# Designing a minibinder for dynein light chain Tctex-type 1

The target was dynein light chain Tctex-type 1 from Peronosporaceae.

Target sequence: MSCDRPSKRQRINMETVAYKFHQIQDEVKKISLKIPEEVLAGQTYHASDVHQWTTDISTQCLKALKGVANGSAGFKYIVNCTILQKRNAGYHTNSSCFWDAERDGSVSIRWENATMTSVLTVYCVSLQ

Starting binder: MEIYKKDGIWRITGNVKPSEVGSKKVMQSLLLLALPLLLYDDDDDDDDDDNVIINFIVNPDDDQ

A model of the two together, with the target as the first chain:
């Protein structure tokens, strides 16, 4: 008996791999929304923690994205996380950056509390 | 700017000014840099099917 062989059961005779962004968009958004809250809730901005926080958010986000069923096989992800201290209120970002509007896409999540803003952007790059 | 691989993930780290956060020009340049990393290493291996993390350290700047 092989313990290393994952069993992928063929459930139906349809395409098992998603290659267009709209097919995974909602699941990617759901994953991206929860990660910054899980890492940053209850925290106050500390410059010395920012690197660790961005690393934790982006790494956890990427690991959760690899769990997206059909999307993980048909997509690769670029994850960007930035944390800003709320000293310059009114920072704005332009998060619309696509290579192919039909296949590729991005989700950008803004999280904030009283002392800081987190921007997490997930770019989904179709393998086709 | 540093580009390195750790724990099977390509990482691009760098410093940005607050005005550069979310800049289309900056992000497009970095994404063009990241695409070869996604494709060049390997097509099939678990470690080689890596993704890219781009982290910025945002430097508080002088008055604008």
């Amino acid at each position: 008996m092989s313990c290393d062989r994952p069993s992928k059961r063929q459930r139906i005779n349809m395409e098992t791999v998603a290659y267009k962004f709209h097919q995974i968009q909602d699941e990617v958004k759901k994953i991206s929304l929860k990660i910054p809250e899980e890492v940053l809730a209850g925290q106050t901005y500390h410059a010395s923690d920012v690197h660790q926080w961005t690393t934790d958010i982006s790494t956890q986000c990427l690991k959760a994205l690899k769990g997206v069923a059909n999307g993980s096989a048909g997509f690769k992800y670029i994850v960007n996380c930035t944390i800003l201290q709320k000293r310059n209120a009114g920072y704005h970002t332009n998060s619309s950056c696509f290579w192919d509007a039909e296949r590729d896409g991005s989700v950008s999540i803004r999280w904030e509390n009283a002392t800081m803003t987190s921007v997490l952007t997930v770019y989904c790059v179709s393998l086709q | 700017m540093e580009i390195y691989k750790k724990d099977g993930i390509w990482r691009i780290t760098g410093n940005v000014k607050p005005s550069e956060v979310g800049s289309k020009k900056v992000m497009q340049s970095l994404l063009l840099l990241a695409l070869p990393l996604l494709l060049y290493d390997d097509d099939d291996d678990d470690d080689d099917d890596d993704n890219v993390i781009i982290n910025f350290i945002v430097n508080p700047d002088d008055d604008q």

All structures and effects on binding described here were predicted by computer, not measured.

## M to S at position 27, Q to L at 28, I to V at 54, P to E at 60

Binder M27, in the helix, rested on target N80 and Y123, while strand residue I54 touched target I78 and N80 and made backbone hydrogen bonds. Binder P60 grazed target R87, and Q28 had no regular partner.

The mutant was predicted to bind worse and could not be placed reliably. Shrinking two contacting side chains may have been costly.

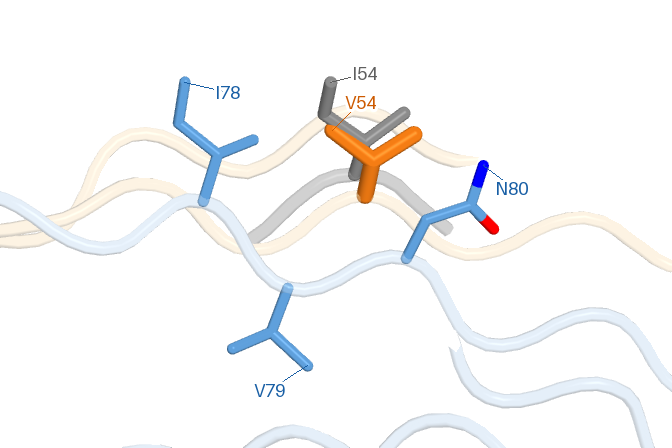
I to V at position 54 near target I78, V79 and N80, with the old side chain gray, the new one orange and target residues blue. Each close-up shows one of several predicted models, with close polar atoms joined by dashes; the discussion ignores those that don't recur across predictions.

## L to E at position 39, D to A at 50

Binder L39, in the helix, made no lasting contact, and loop residue D50 brushed target K76.

The pair was predicted to be harmless but was not kept. Binder A50 settled against target K76 and L38 reached target V125, without evident benefit.

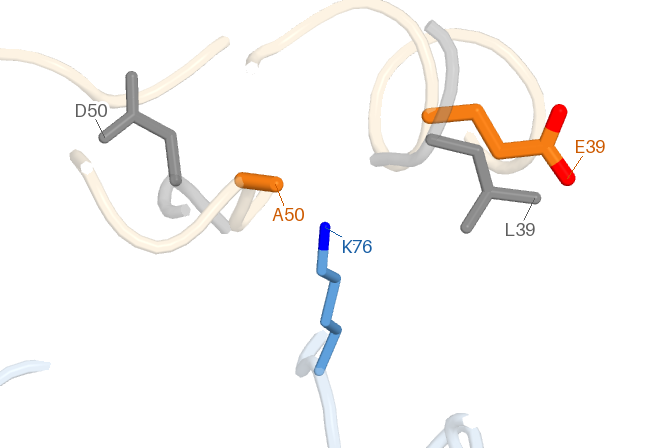
L to E at position 39 and D to A at 50, with target K76.

## P to E at position 18, L to A at 32, D to G at 47, D to A at 50

Of these binder residues, all in loops except helical L32, only D50 met the target, lightly at K76.

This mutant came out ahead in the prediction and became the working design. Binder E18 approached target L84 and R87, although contacts with target N80 and C81 were lost elsewhere. An acid near arginine was a plausible gain, but the replacements were not separated.

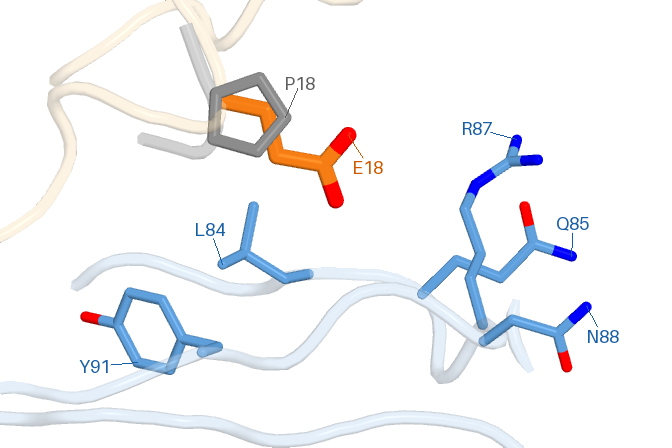
P to E at position 18, with target residues including L84 and R87.

## A to D at position 34, F to H at 56

Binder A34 faced target I78 from the helix, and F56 lay against target N80 from a loop.

The mutant was predicted to bind far worse, with no dependable placement. Pressing a charge against isoleucine was probably costly, though histidine may have shared the blame.

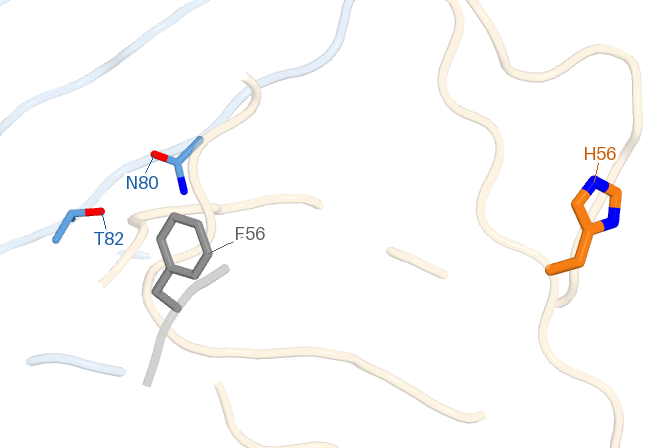
F to H at position 56, overlaid on the earlier pose, with target N80 and T82.

## I to L at position 9, R to Q at 11

These replacements shared a binder strand, where I9 touched target L62 and R11 hydrogen-bonded to target T59.

Together they were predicted to impair binding. Binder L9 still reached target L62, but Q11 found no partner and N55 lost its hydrogen bond to target T55. A looser hold on that target helix may have been responsible.

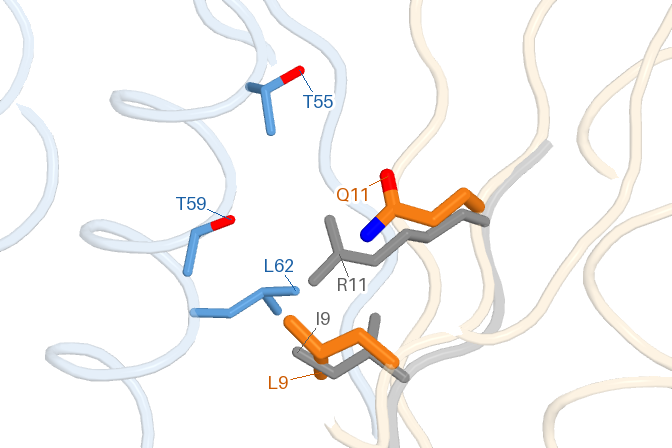
I to L at position 9 and R to Q at 11, with target T55, T59 and L62.

## R to F at position 11, D to P at 44

Binder R11 had its hydrogen bond to target T59, while loop residue D44 had no consistent contact.

The mutant was predicted to bind better and was carried forward. Binder F11 skimmed target T55 and T59, so the arginine's bond appeared dispensable. Binder M27, L31 and N55 gained contacts with target N80, F98 and T54, respectively. Proline stayed off the target but may have stiffened its loop.

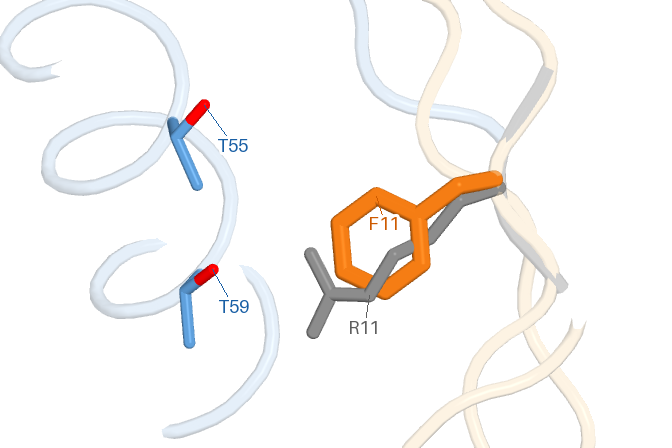
R to F at position 11, with target T55 and T59.

## D to G at position 48, V to I at 58

Binder D48, in a loop, grazed target K76, and strand residue V58 leaned on target L84.

The combination was predicted to be helpful and became the working design. Binder I58 kept the contact, while G48 had no settled partner in this model. A larger hydrophobic group may have covered the leucine better, or glycine may have relaxed the loop.

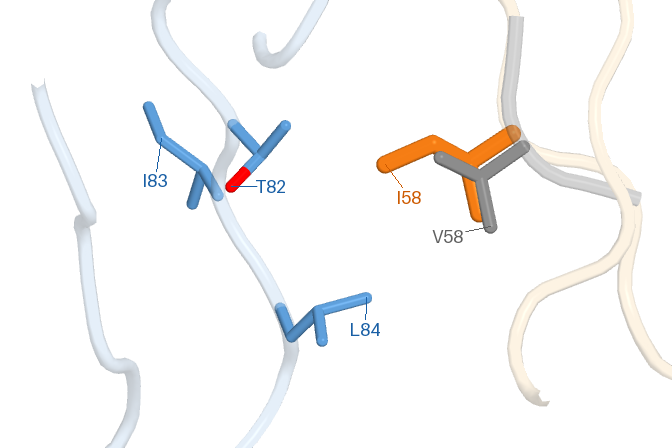
V to I at position 58, with target T82, I83 and L84.

## L to M at position 35, I to Q at 54

Binder L35 touched target V125 from the helix. Binder I54 lay on target I78, its backbone hydrogen-bonded to target V79 and N80.

The mutant came out far behind in the prediction. Both new residues kept those contacts, but the binder shifted and its F56 left target T82. Polar glutamine was probably a poor neighbor for isoleucine.

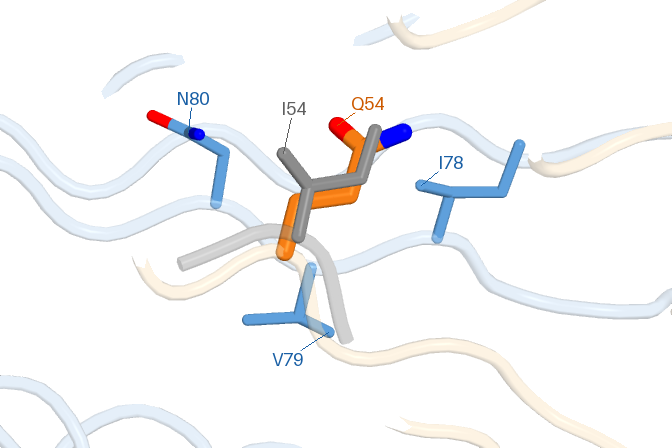
I to Q at position 54, with target I78, V79 and N80.

## E to Y at position 18, S to M at 23, N to L at 51, V to F at 52

Binder E18 touched target L84 and formed a salt bridge with R87, while loop residue S23 had no partner. Binder N51 met target L62 and the Y77 backbone. Binder V52 rested on target I78 and paired its backbone with Y77 and V79.

Predicted binding was far worse. The binder moved, the salt bridge vanished, and F52 lost the backbone pairing, although L51 bonded to target Y77. The ring may have been too bulky to let the strands align.

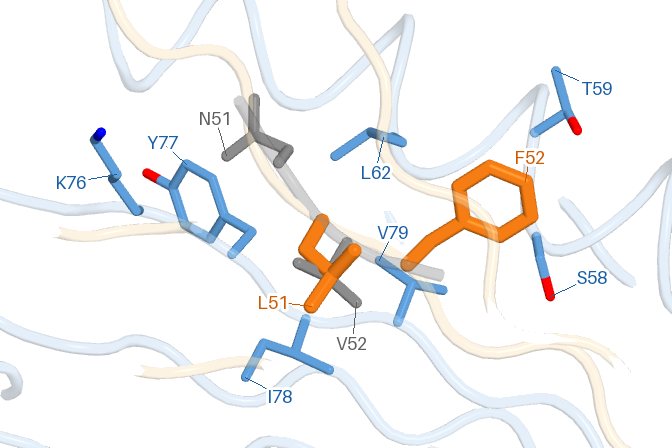
N to L at position 51 and V to F at 52, with target residues including L62, Y77, I78 and V79.

## K to R at position 24, F to M at 56

Binder K24, in the helix, had no regular partner, and F56 covered target N80 and T82.

Predicted binding was about the same, and the working design stayed. Binder R24 brushed target N94 and S96, and M56 held only T82, suggesting that the ring was not essential.

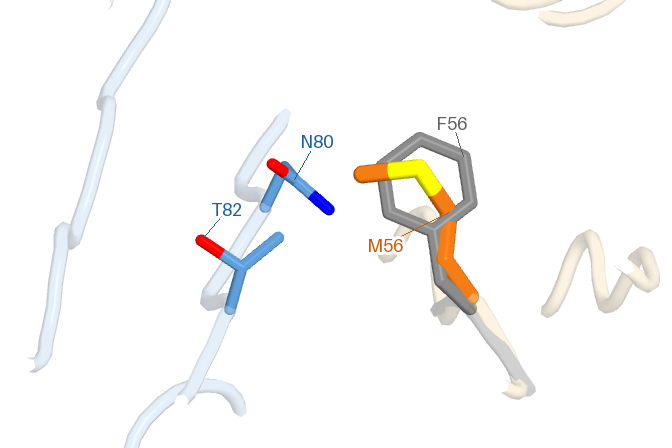
F to M at position 56, with target N80 and T82.

## K to S at position 24, I to V at 53, 54 and 58

Binder K24 made no lasting contact. Of the binder's strand isoleucines, I53 touched target S58, T59 and L62, I54 touched I78, and I58 touched L84.

The mutant was predicted to bind worse. Binder V53 retained only target S58, V54 lost I78, and V58 hardly reached L84. The backbone bonds at 54 survived, pointing to thinner hydrophobic packing as the likely cause.

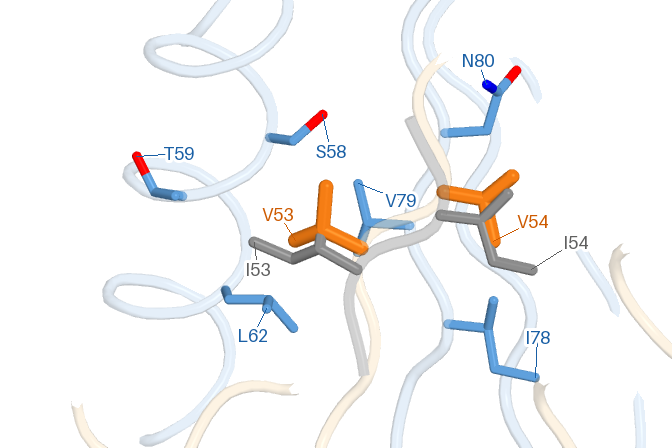
I to V at positions 53 and 54, with target residues including S58, T59, L62 and I78.

## E to Q at position 18, F to W at 56

Binder E18 met target L84 and R87, while F56 lay on target N80 and T82.

The pair was predicted to be harmful. Neutral Q18 kept target L84 but lost the salt bridge, and W56 gained a hydrogen bond to target N80 but left T82. Either loss could have mattered.

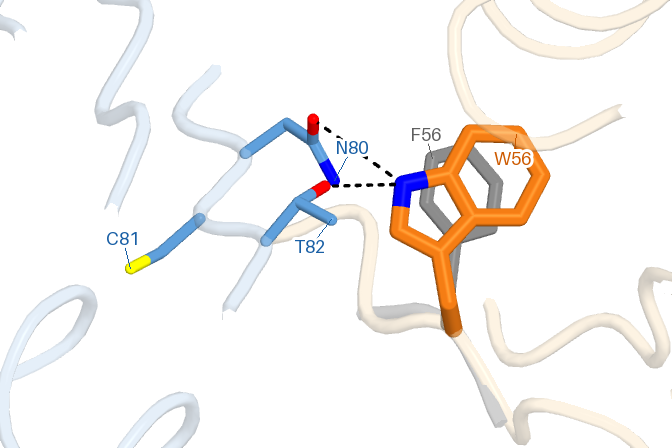
F to W at position 56, with target N80, C81 and T82.

## I to V at position 9, A to I at 50

Binder I9 rested on target L62, and A50 just reached target K76.

The mutant was predicted to bind far worse. Both contacts persisted, so they did not explain the drop.

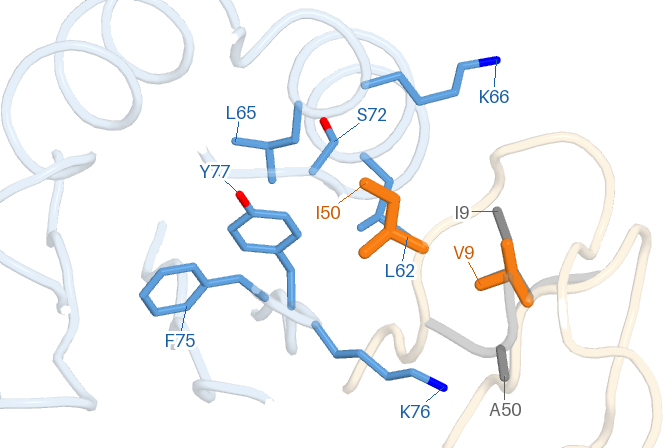
I to V at position 9 and A to I at 50 near target L62 and K76, with the old binder overlaid on the new pose.

## K to R at position 24, N to Q at 55

Binder K24 lacked a partner, whereas loop residue N55 hydrogen-bonded to target T54 and T55.

The mutant came out level in the prediction and was set aside. Binder Q55 kept only the bond to target T55. Lost contacts with target T82 and L84 may have been offset by gains at T59 and W99.

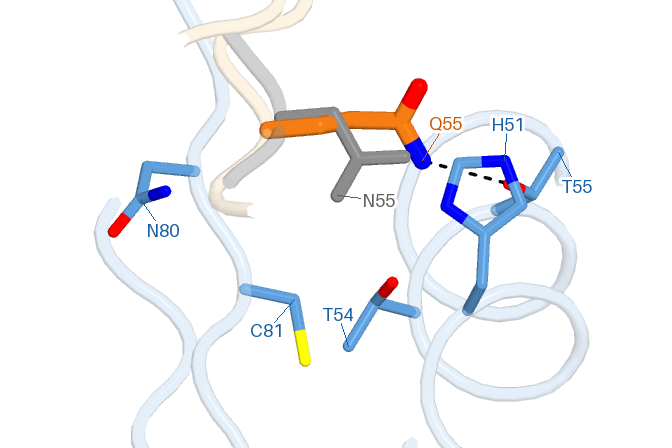
N to Q at position 55, with target residues including T54 and T55.

## W to Y at position 10, F to P at 56

Binder W10, in a strand, had no steady partner, while F56 sat against target N80 and T82.

These replacements were predicted to improve binding and entered the working design. Binder P56 only skimmed target H51 and N80, but its neighbors N55 and I57 now packed against target T54 and H51. Proline may have shaped the loop to bring them closer. Binder Y10 stayed off the target.

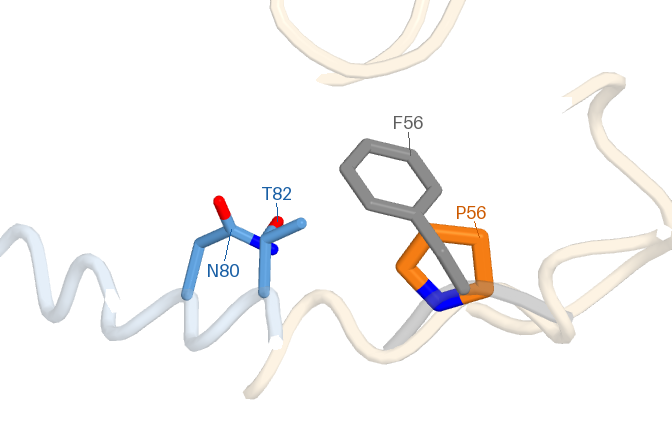
F to P at position 56, with target N80 and T82.

## K to I at position 24, L to S at 31, N to Y at 51, I to W at 54

Binder K24 grazed target N94, and helix residue L31 touched target I78 and Y123. Binder N51 and I54 held the target strand through hydrogen bonds to Y77, V79 and N80.

The mutant fell far behind in the prediction. The binder shifted, Y51 and W54 lost those bonds, and S31 touched only target F98. Large rings probably disrupted the strand pairing, while serine offered little hydrophobic surface.

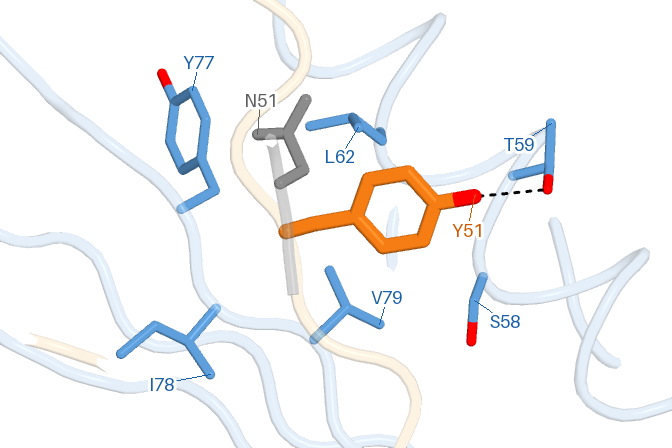
N to Y at position 51 near target L62 and Y77, with the old binder overlaid on the new pose.

## S to E at position 29, P to F at 56

Binder S29, in the helix, had no regular contact, and P56 lightly touched target H51 and N80.

The mutant was predicted to bind worse. Binder F56 regained target N80 and T82, but its neighbors lost their packing against target T54 and H51. This reversal supported a shaping role for proline, though E29 could have contributed.

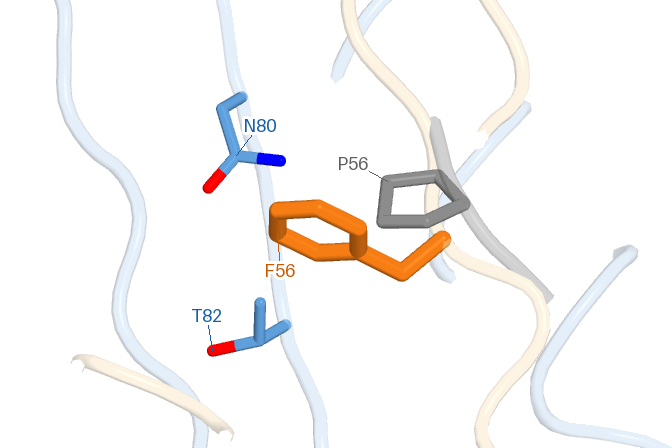
P to F at position 56, with target N80 and T82.

## E to V at position 18, L to W at 31, L to Y at 35, N to M at 51

Binder E18 held its salt bridge to target R87, and N51 bonded to the target's Y77 backbone. Binder L31 and L35 together covered target I78, W99, Y123 and V125.

The replacements were predicted to impair binding severely. Binder W31 spread across that hydrophobic patch, but Y35 scarcely reached it, and both polar links disappeared. The tryptophan's extra contacts apparently could not compensate.

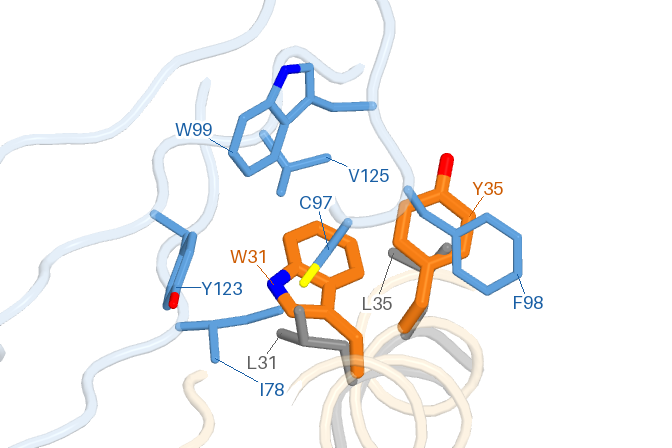
L to W at position 31 and L to Y at 35, with target residues including I78, W99, Y123 and V125.

## I to M at position 9, Q to F at 28, L to W at 38, P to S at 56

Binder I9 touched target L62, Q28 had no partner, and P56 brushed target H51 and N80. Helix residue L38 nestled among target K76, Y77, I78 and V125.

The mutant was predicted to bind far worse and had no trustworthy pose. Tryptophan may have overfilled the snug site, but no replacement could be blamed alone.

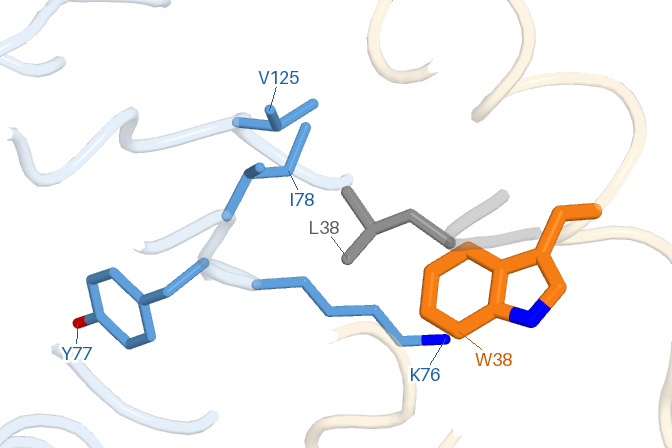
L to W at position 38, overlaid on the earlier pose, with target K76, Y77, I78 and V125.

## The final design and what the target wanted

The best design was the mutant that introduced Y10 and P56, retaining the earlier F11, E18, A32, P44, G47, G48, A50 and I58. It was predicted to bind far better than the start, with a confidently modelled interface.

Final binder: MEIYKKDGIYFITGNVKESEVGSKKVMQSLLALALPLLLYDDDPDDGGDANVIINPIINPDDDQ

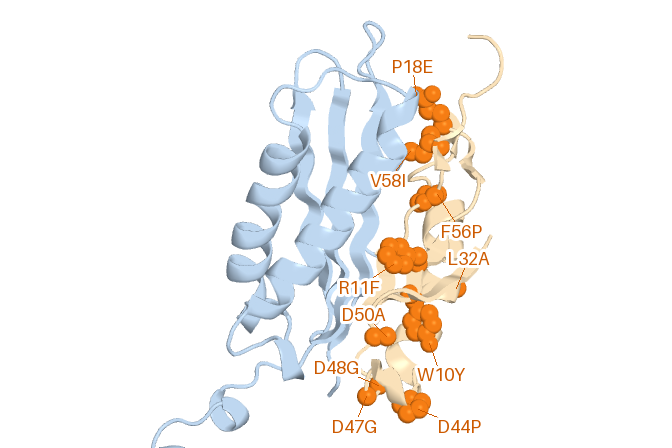
The final complex, with the target pale blue, the binder pale orange and side chains changed from the start as orange spheres.

The predictions favored a binder strand hydrogen-bonded along target Y77 to N80, with N at 51 and branched hydrophobics V52, I53 and I54. They also favored a compact, nonpolar helix face of binder L31, A34, L35 and L38 over target I78, W99, Y123 and V125.

Around this core, the preferred binder residues were isoleucine at 9 against target L62, isoleucine at 58 against L84, and an acid at 18 beside R87. Proline was favored at 56, with a polar amide at 55 facing target T54 and T55.

Mutants fared poorly in the predictions when they put charged or polar groups against target I78, shortened the isoleucines, removed the acid at 18, or added large rings to the paired strand or helix face. Because replacements always came in groups, these preferences remained inferences.